# Point mutations in a minibinder against a carboxypeptidase-like protein

The target is a carboxypeptidase-like protein from Marinilabiliaceae.

Target sequence: MKTFVLSIALVTFSFINTFAGTENPGEPAAVNTCISGIIIDQNTGEALTGVEVKLNGSETKTYTDFDGKFVFNQVKPGKYSVEANIISYQPIVRSVSVNPNELHALNLQLNNVGEE

Starting binder sequence: SREEALIAAFAAALRGYLEEMREAFRSSENRRELVRQRARLIERLPEERSRRLREVMREIFEDFIPGAGEEFERYYEEEKRRIERERAAAAQ

All structures and changes in binding described here are computed predictions, untested by experiment.

## Gly16→Leu

Problem: What does Gly16→Leu do in the binder's first helix?

Solution: The mutant ranks lower than the reference, meaning the best design so far, here the starting sequence. Gly16 only grazes target Tyr63, and with leucine no reliable binding pose emerges. There may be too little room for a bulky side chain.

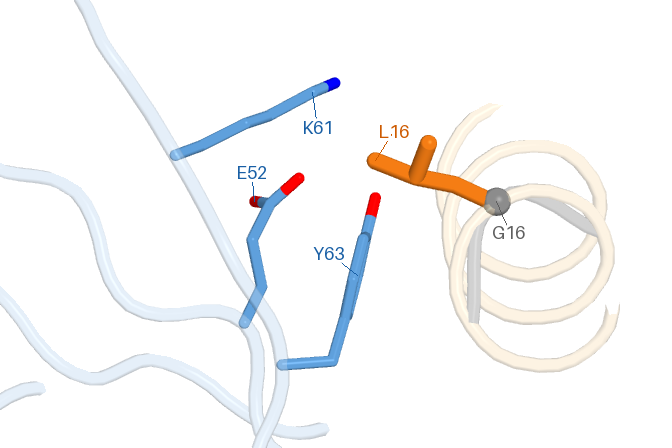
Gly16→Leu is overlaid on the reference pose near target Glu52, Lys61 and Tyr63, with the old residue gray, the new orange and the target blue. Each close-up shows one of several predicted models, with close polar atoms joined by dashes; some don't hold up in repeat predictions, and the text doesn't count them.

## Tyr17→Ser

Problem: How does the neighboring mutation Tyr17→Ser fare?

Solution: It is predicted to bind worse. Tyr17 hydrogen-bonds to target Thr49 and lies against Gly50, Tyr63 and Phe66. The serine mutant cannot be placed with confidence, probably because so small a residue cannot cover that surface.

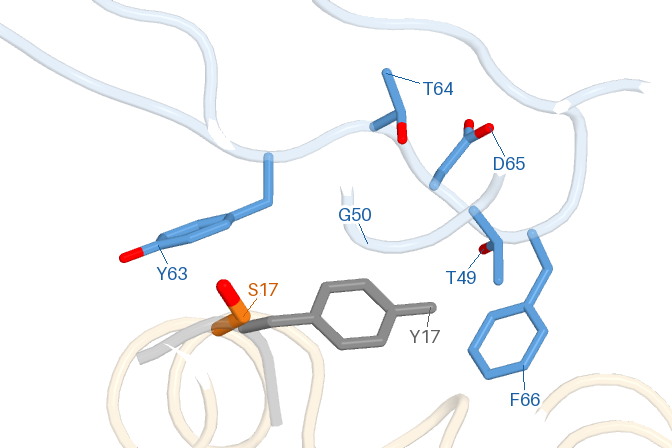
Tyr17→Ser is overlaid on the reference pose near target Thr49, Gly50, Tyr63 and Phe66.

## Glu20→Gln

Problem: What happens when Glu20→Gln removes a charge from helix 1?

Solution: Predicted affinity is far higher, and this mutant becomes the reference. Glutamine keeps the hydrogen bond to target Thr62 and the contact with Tyr63, and adds a hydrogen bond to the Tyr63 backbone. Its amide can donate a hydrogen where a carboxylate cannot, which likely explains the gain. Binder Gln37 also picks up contact with target Leu48.

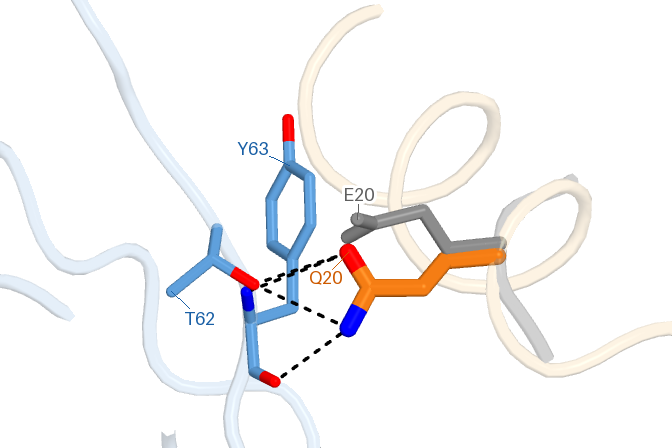
Glu20→Gln is shown with target Thr62 and Tyr63.

## Gln37→Phe

Problem: How does Gln37→Phe, in helix 2, compare?

Solution: The mutant is expected to be a much weaker binder. Gln37 hydrogen-bonds to the target backbone at Ala47 and Thr49, which phenylalanine cannot do as it rests against Leu48 and Thr49. Binder Arg38 also loses its bond to that backbone at Thr49, and binder Glu33 and Arg36 disengage from target Glu46. The site seems to need polar partners.

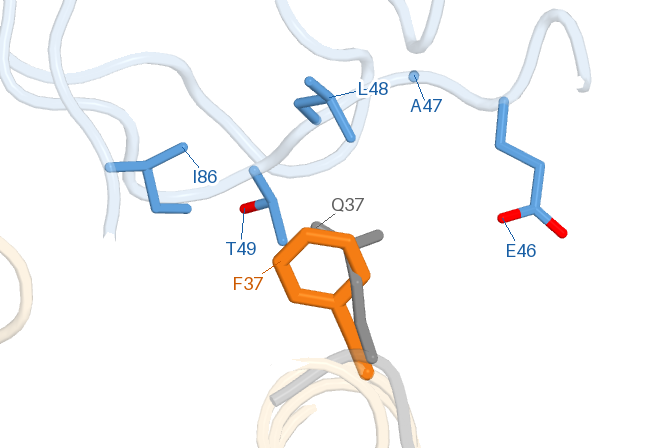
Gln37→Phe is shown with target Ala47, Leu48 and Thr49.

## Leu45→Arg

Problem: What does Leu45→Arg do in the loop after helix 2?

Solution: It ranks lower. Both residues touch target Ile87, and hydrogen bonds appear from Arg45 to the target's Gly114 backbone and from binder Gln37 to target Glu46. These gains do not explain the drop, though leucine may be the better match for nonpolar Ile87.

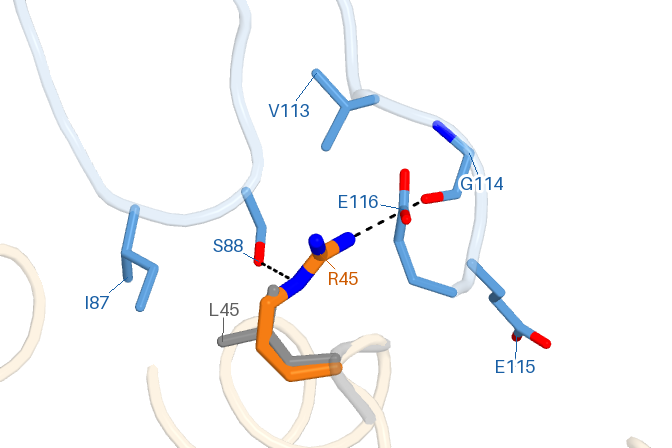
Leu45→Arg is shown with target Ile87 and Gly114.

## Ala13→Ile

Problem: What follows from enlarging a helix 1 residue with Ala13→Ile?

Solution: Predicted affinity is far lower. Ala13 just brushes target Tyr63, and the mutant has no dependable pose. As at binder position 16, added bulk may hold the helix away from the target's strand.

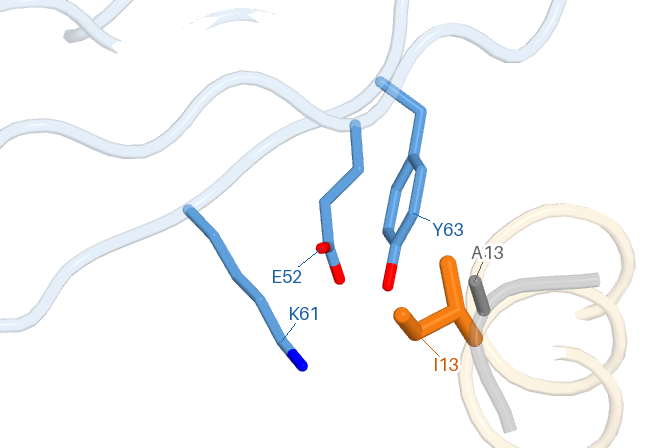
Ala13→Ile is overlaid on the reference pose near target Glu52, Lys61 and Tyr63.

## Gln37→Arg

Problem: How does a longer, charged side chain fare in Gln37→Arg?

Solution: This mutant is predicted to bind better and becomes the reference, retaining Gln20. Arginine trades glutamine's backbone bonds at target Ala47 and Thr49 for one at Phe66, and lies along Thr49 and Phe66. Its long stem and polar tip appear to suit these loops. Target Glu46 loses both a salt bridge with binder Arg36 and a potentially repulsive neighbor in binder Glu33.

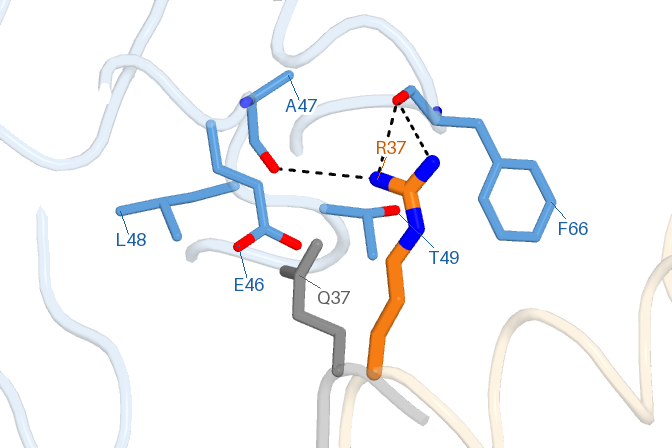
Gln37→Arg is shown with target Ala47, Thr49 and Phe66.

## Tyr17→Phe

Problem: What is the effect of removing a hydroxyl with Tyr17→Phe?

Solution: The mutant ranks higher, so Phe17 joins Gln20 and Arg37 in the reference. The hydrogen bond to target Thr49 disappears, while the ring still covers Gly50 and Tyr63. That bond may not have repaid the cost of taking the hydroxyl out of water. Elsewhere, binder Arg44 gains a salt bridge with target Glu115.

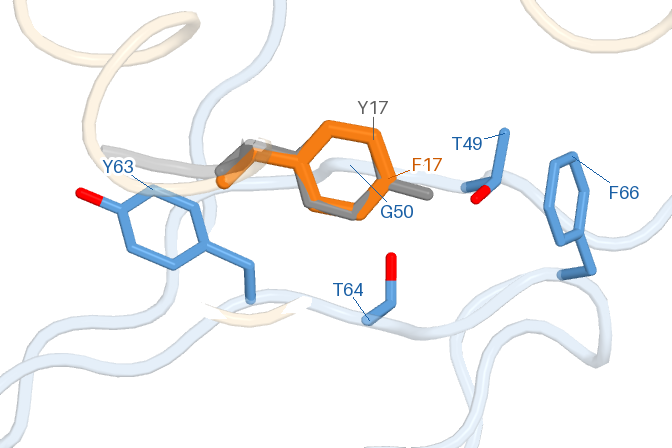
Tyr17→Phe is shown with target Thr49, Gly50 and Tyr63.

## Arg44→Trp

Problem: What does Arg44→Trp do at the end of helix 2?

Solution: It is expected to give a weaker binder. Arg44 touches target Asn112 and pairs with Glu115, whereas tryptophan leans on Gly114 and Glu115 without a salt bridge. The large, rigid ring may fit this loop poorly.

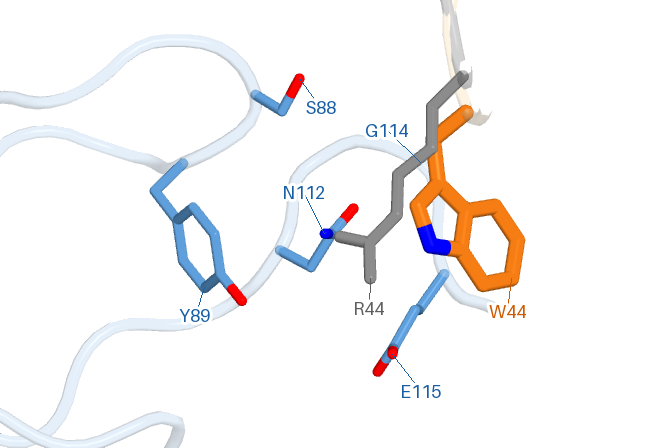
Arg44→Trp is shown with target Asn112, Gly114 and Glu115.

## Phe17→Val

Problem: How does a smaller hydrophobic residue compare in Phe17→Val?

Solution: Predicted affinity is lower. Valine reaches the same target residues, Gly50 and Tyr63, so its partners alone do not explain the result. A flat ring probably covers them more fully, since glycine leaves the strand's backbone exposed.

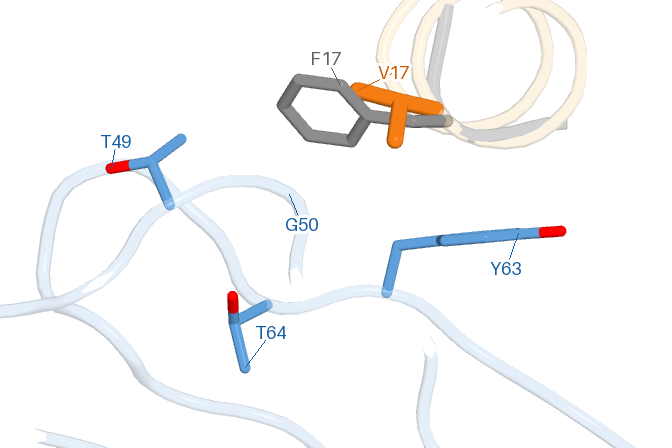
Phe17→Val is shown with target Gly50 and Tyr63.

## Leu41→Val

Problem: What happens when Leu41→Val shortens a side chain in helix 2?

Solution: The mutant is predicted to bind worse. Leu41 nestles against target Ile86, Ile87 and Tyr89, and its backbone hydrogen-bonds to target Ser88. Valine keeps only Ile87 and Tyr89, suggesting insufficient reach. The links from binder Arg38 to target Thr49 and from binder Arg44 to target Glu115 also go.

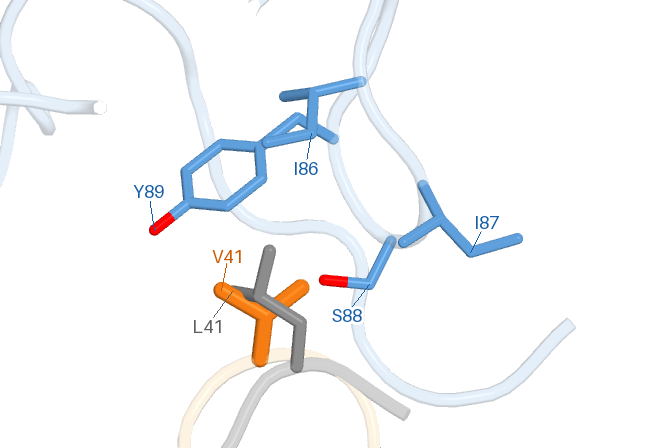
Leu41→Val is shown with target Ile86, Ile87, Ser88 and Tyr89.

## Glu33→Lys

Problem: What does the charge reversal Glu33→Lys do in helix 2?

Solution: It ranks about the same, and the reference keeps Glu33. Either residue touches target Phe66, presumably through its carbon stem, where the sign of the charge matters little. Target Glu115 switches its salt bridge from binder Arg44 to binder Arg49.

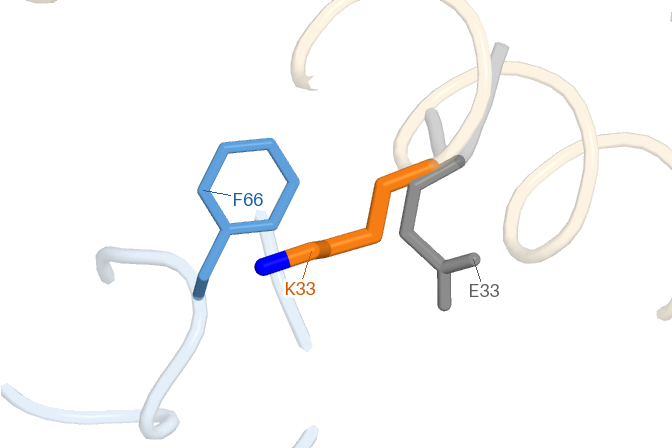
Glu33→Lys is shown with target Phe66.

## Arg37→Leu

Problem: How does the binder respond to Arg37→Leu?

Solution: It is predicted to bind far worse. Leucine still touches target Thr49 but loses both the contact and the backbone bond with Phe66. Binder Arg38 and Arg44 lose their links to target Thr49 and Glu115, respectively. Together with Gln37→Phe, this suggests that position 37 needs a hydrogen-bond donor.

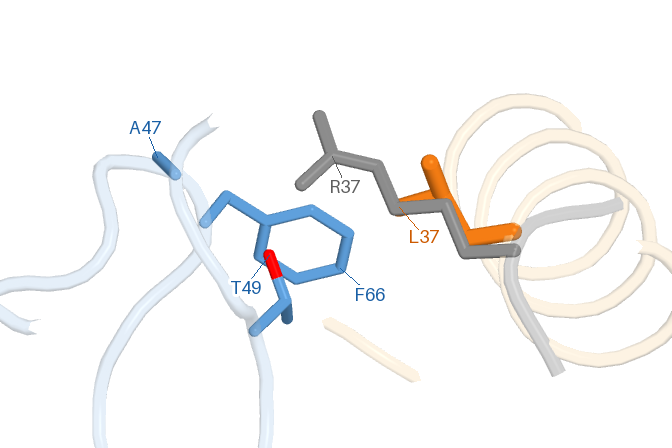
Arg37→Leu is shown with target Thr49 and Phe66.

## Gln20→Val

Problem: What comes of making position 20 nonpolar with Gln20→Val?

Solution: The mutant ranks far lower. Valine stays against target Tyr63 but forfeits the hydrogen bonds to Thr62 and the Tyr63 backbone, the likely cause. Binder Asn30 also leaves target Phe66, and binder Arg44 exchanges its salt bridge for a hydrogen bond to target Tyr89.

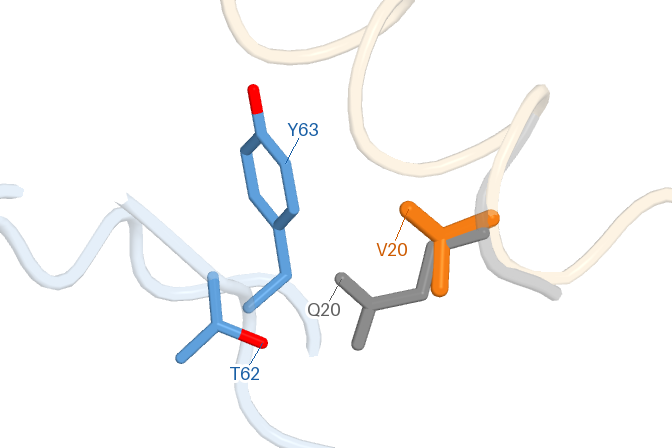
Gln20→Val is shown with target Thr62 and Tyr63.

## Arg44→Glu

Problem: What is the effect of reversing a charge with Arg44→Glu?

Solution: A much weaker binder is expected. Arg44 pairs with target Glu115, while the mutant yields no trustworthy complex. Repulsion between the two glutamates is a plausible reason.

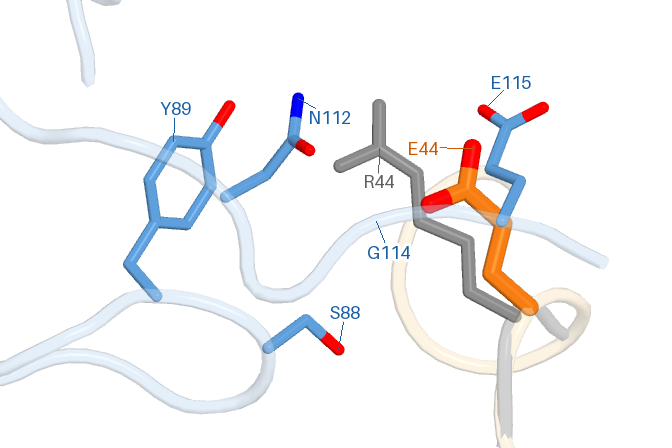
Arg44→Glu is overlaid on the reference pose near target Asn112 and Glu115.

## Arg44→Gly

Problem: What if Arg44→Gly removes the side chain altogether?

Solution: Predicted affinity is essentially unchanged, and Arg44 stays. Glycine gives up target Asn112 and Glu115 and finds no lasting partner. The salt bridge therefore looks dispensable, implying that tryptophan and glutamate bring penalties of their own.

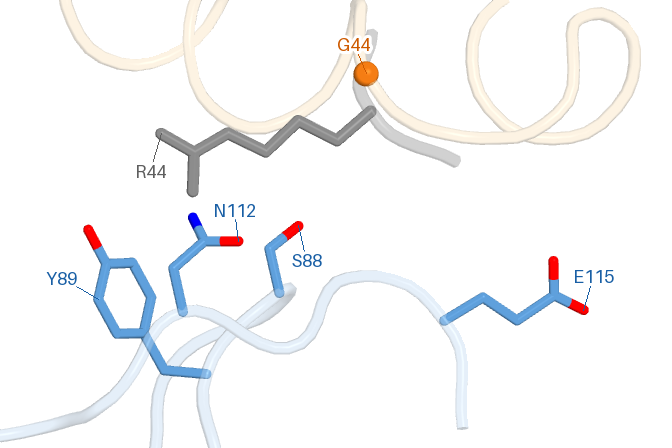
Arg44→Gly is shown with target Asn112 and Glu115.

## Arg44→His

Problem: How does a small ring fare in Arg44→His?

Solution: The mutant ranks roughly level with the reference and is not carried forward. Histidine touches target Gly114 instead of Asn112 and Glu115, and binder Arg38 loses its bond to the target's Gly50 backbone. Being smaller than tryptophan and mostly neutral, histidine may avoid both crowding and repulsion.

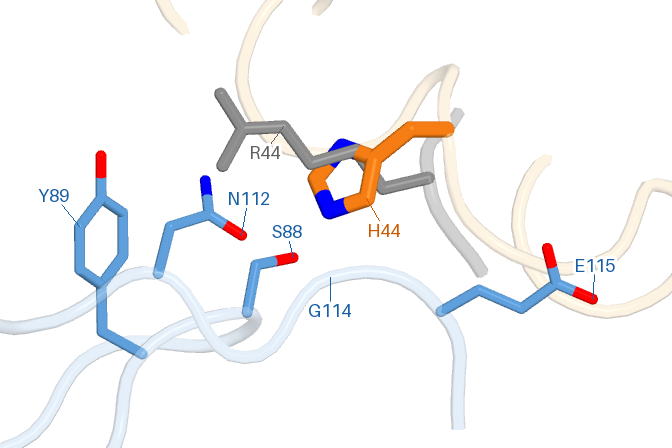
Arg44→His is shown with target Asn112, Gly114 and Glu115.

## Leu41→Gln

Problem: What happens when Leu41→Gln puts an amide beside the target's hydrophobic loop?

Solution: It is predicted to bind about as well, and Leu41 remains. Of leucine's target partners, glutamine keeps only Tyr89, and binder Arg44 loses its salt bridge. The contacts do not explain this tolerance. Unlike valine, both residues are fairly long and favor helices, which may matter more than polarity here.

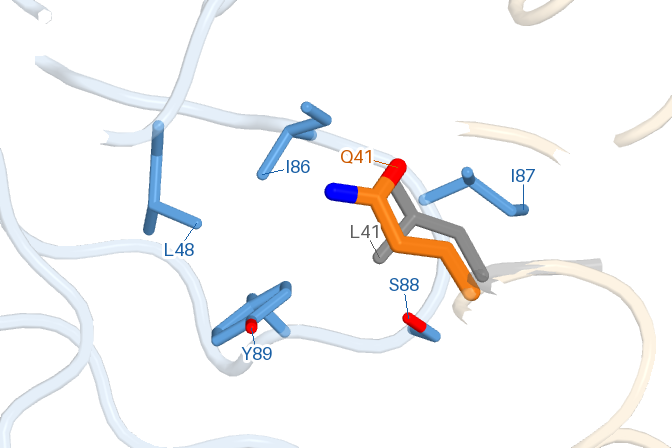
Leu41→Gln is shown with target Ile86, Ile87, Ser88 and Tyr89.

## Gln20→Lys

Problem: How does a positive charge fare in Gln20→Lys?

Solution: Predicted affinity is far lower. Gln20 bonds to target Thr62 and Tyr63, whereas the lysine mutant cannot be reliably positioned. With glutamate and valine also well behind glutamine, the site appears to favor a neutral amide that both donates and accepts hydrogen bonds.

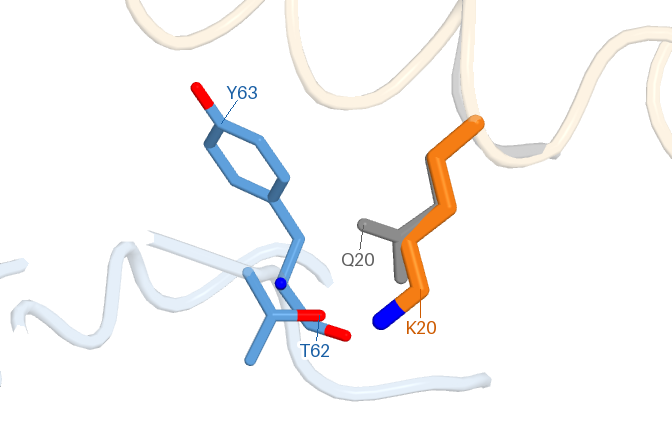
Gln20→Lys is overlaid on the reference pose near target Thr62 and Tyr63.

## What the target wants from a binder

The best design combines Tyr17→Phe, Glu20→Gln and Gln37→Arg, and is predicted to bind far better than the start.

Final binder sequence: SREEALIAAFAAALRGFLEQMREAFRSSENRRELVRRRARLIERLPEERSRRLREVMREIFEDFIPGAGEEFERYYEEEKRRIERERAAAAQ

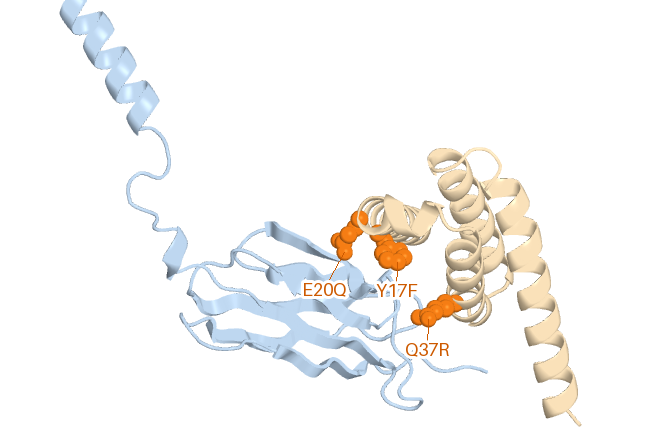
The final complex shows the target in pale blue and the binder in pale orange, with the Phe17, Gln20 and Arg37 side chains as orange spheres.

On helix 1, the predictions favor phenylalanine at position 17 over target Gly50 and Tyr63, glutamine at 20 bonding to the target strand at Thr62 and Tyr63, and small residues at 13 and 16.

On helix 2, they favor a long hydrogen-bond donor at 37, with arginine the best tried, and leucine or glutamine at 41. In the following loop, leucine at 45 suits target Ile87. The modelled interface also includes binder Arg38 bonding to the target backbone, Phe10 against target Ile87, and Met21, Asn30 and Leu34 around target Phe66, although no mutant tests these positions.

Position 33 accepts either charge, and 44 tolerates glycine or histidine. The predictions disfavor bulk at 13 and 16, small residues at 17, charge or valine at 20, hydrophobic residues at 37, valine at 41, tryptophan or glutamate at 44, and arginine at 45.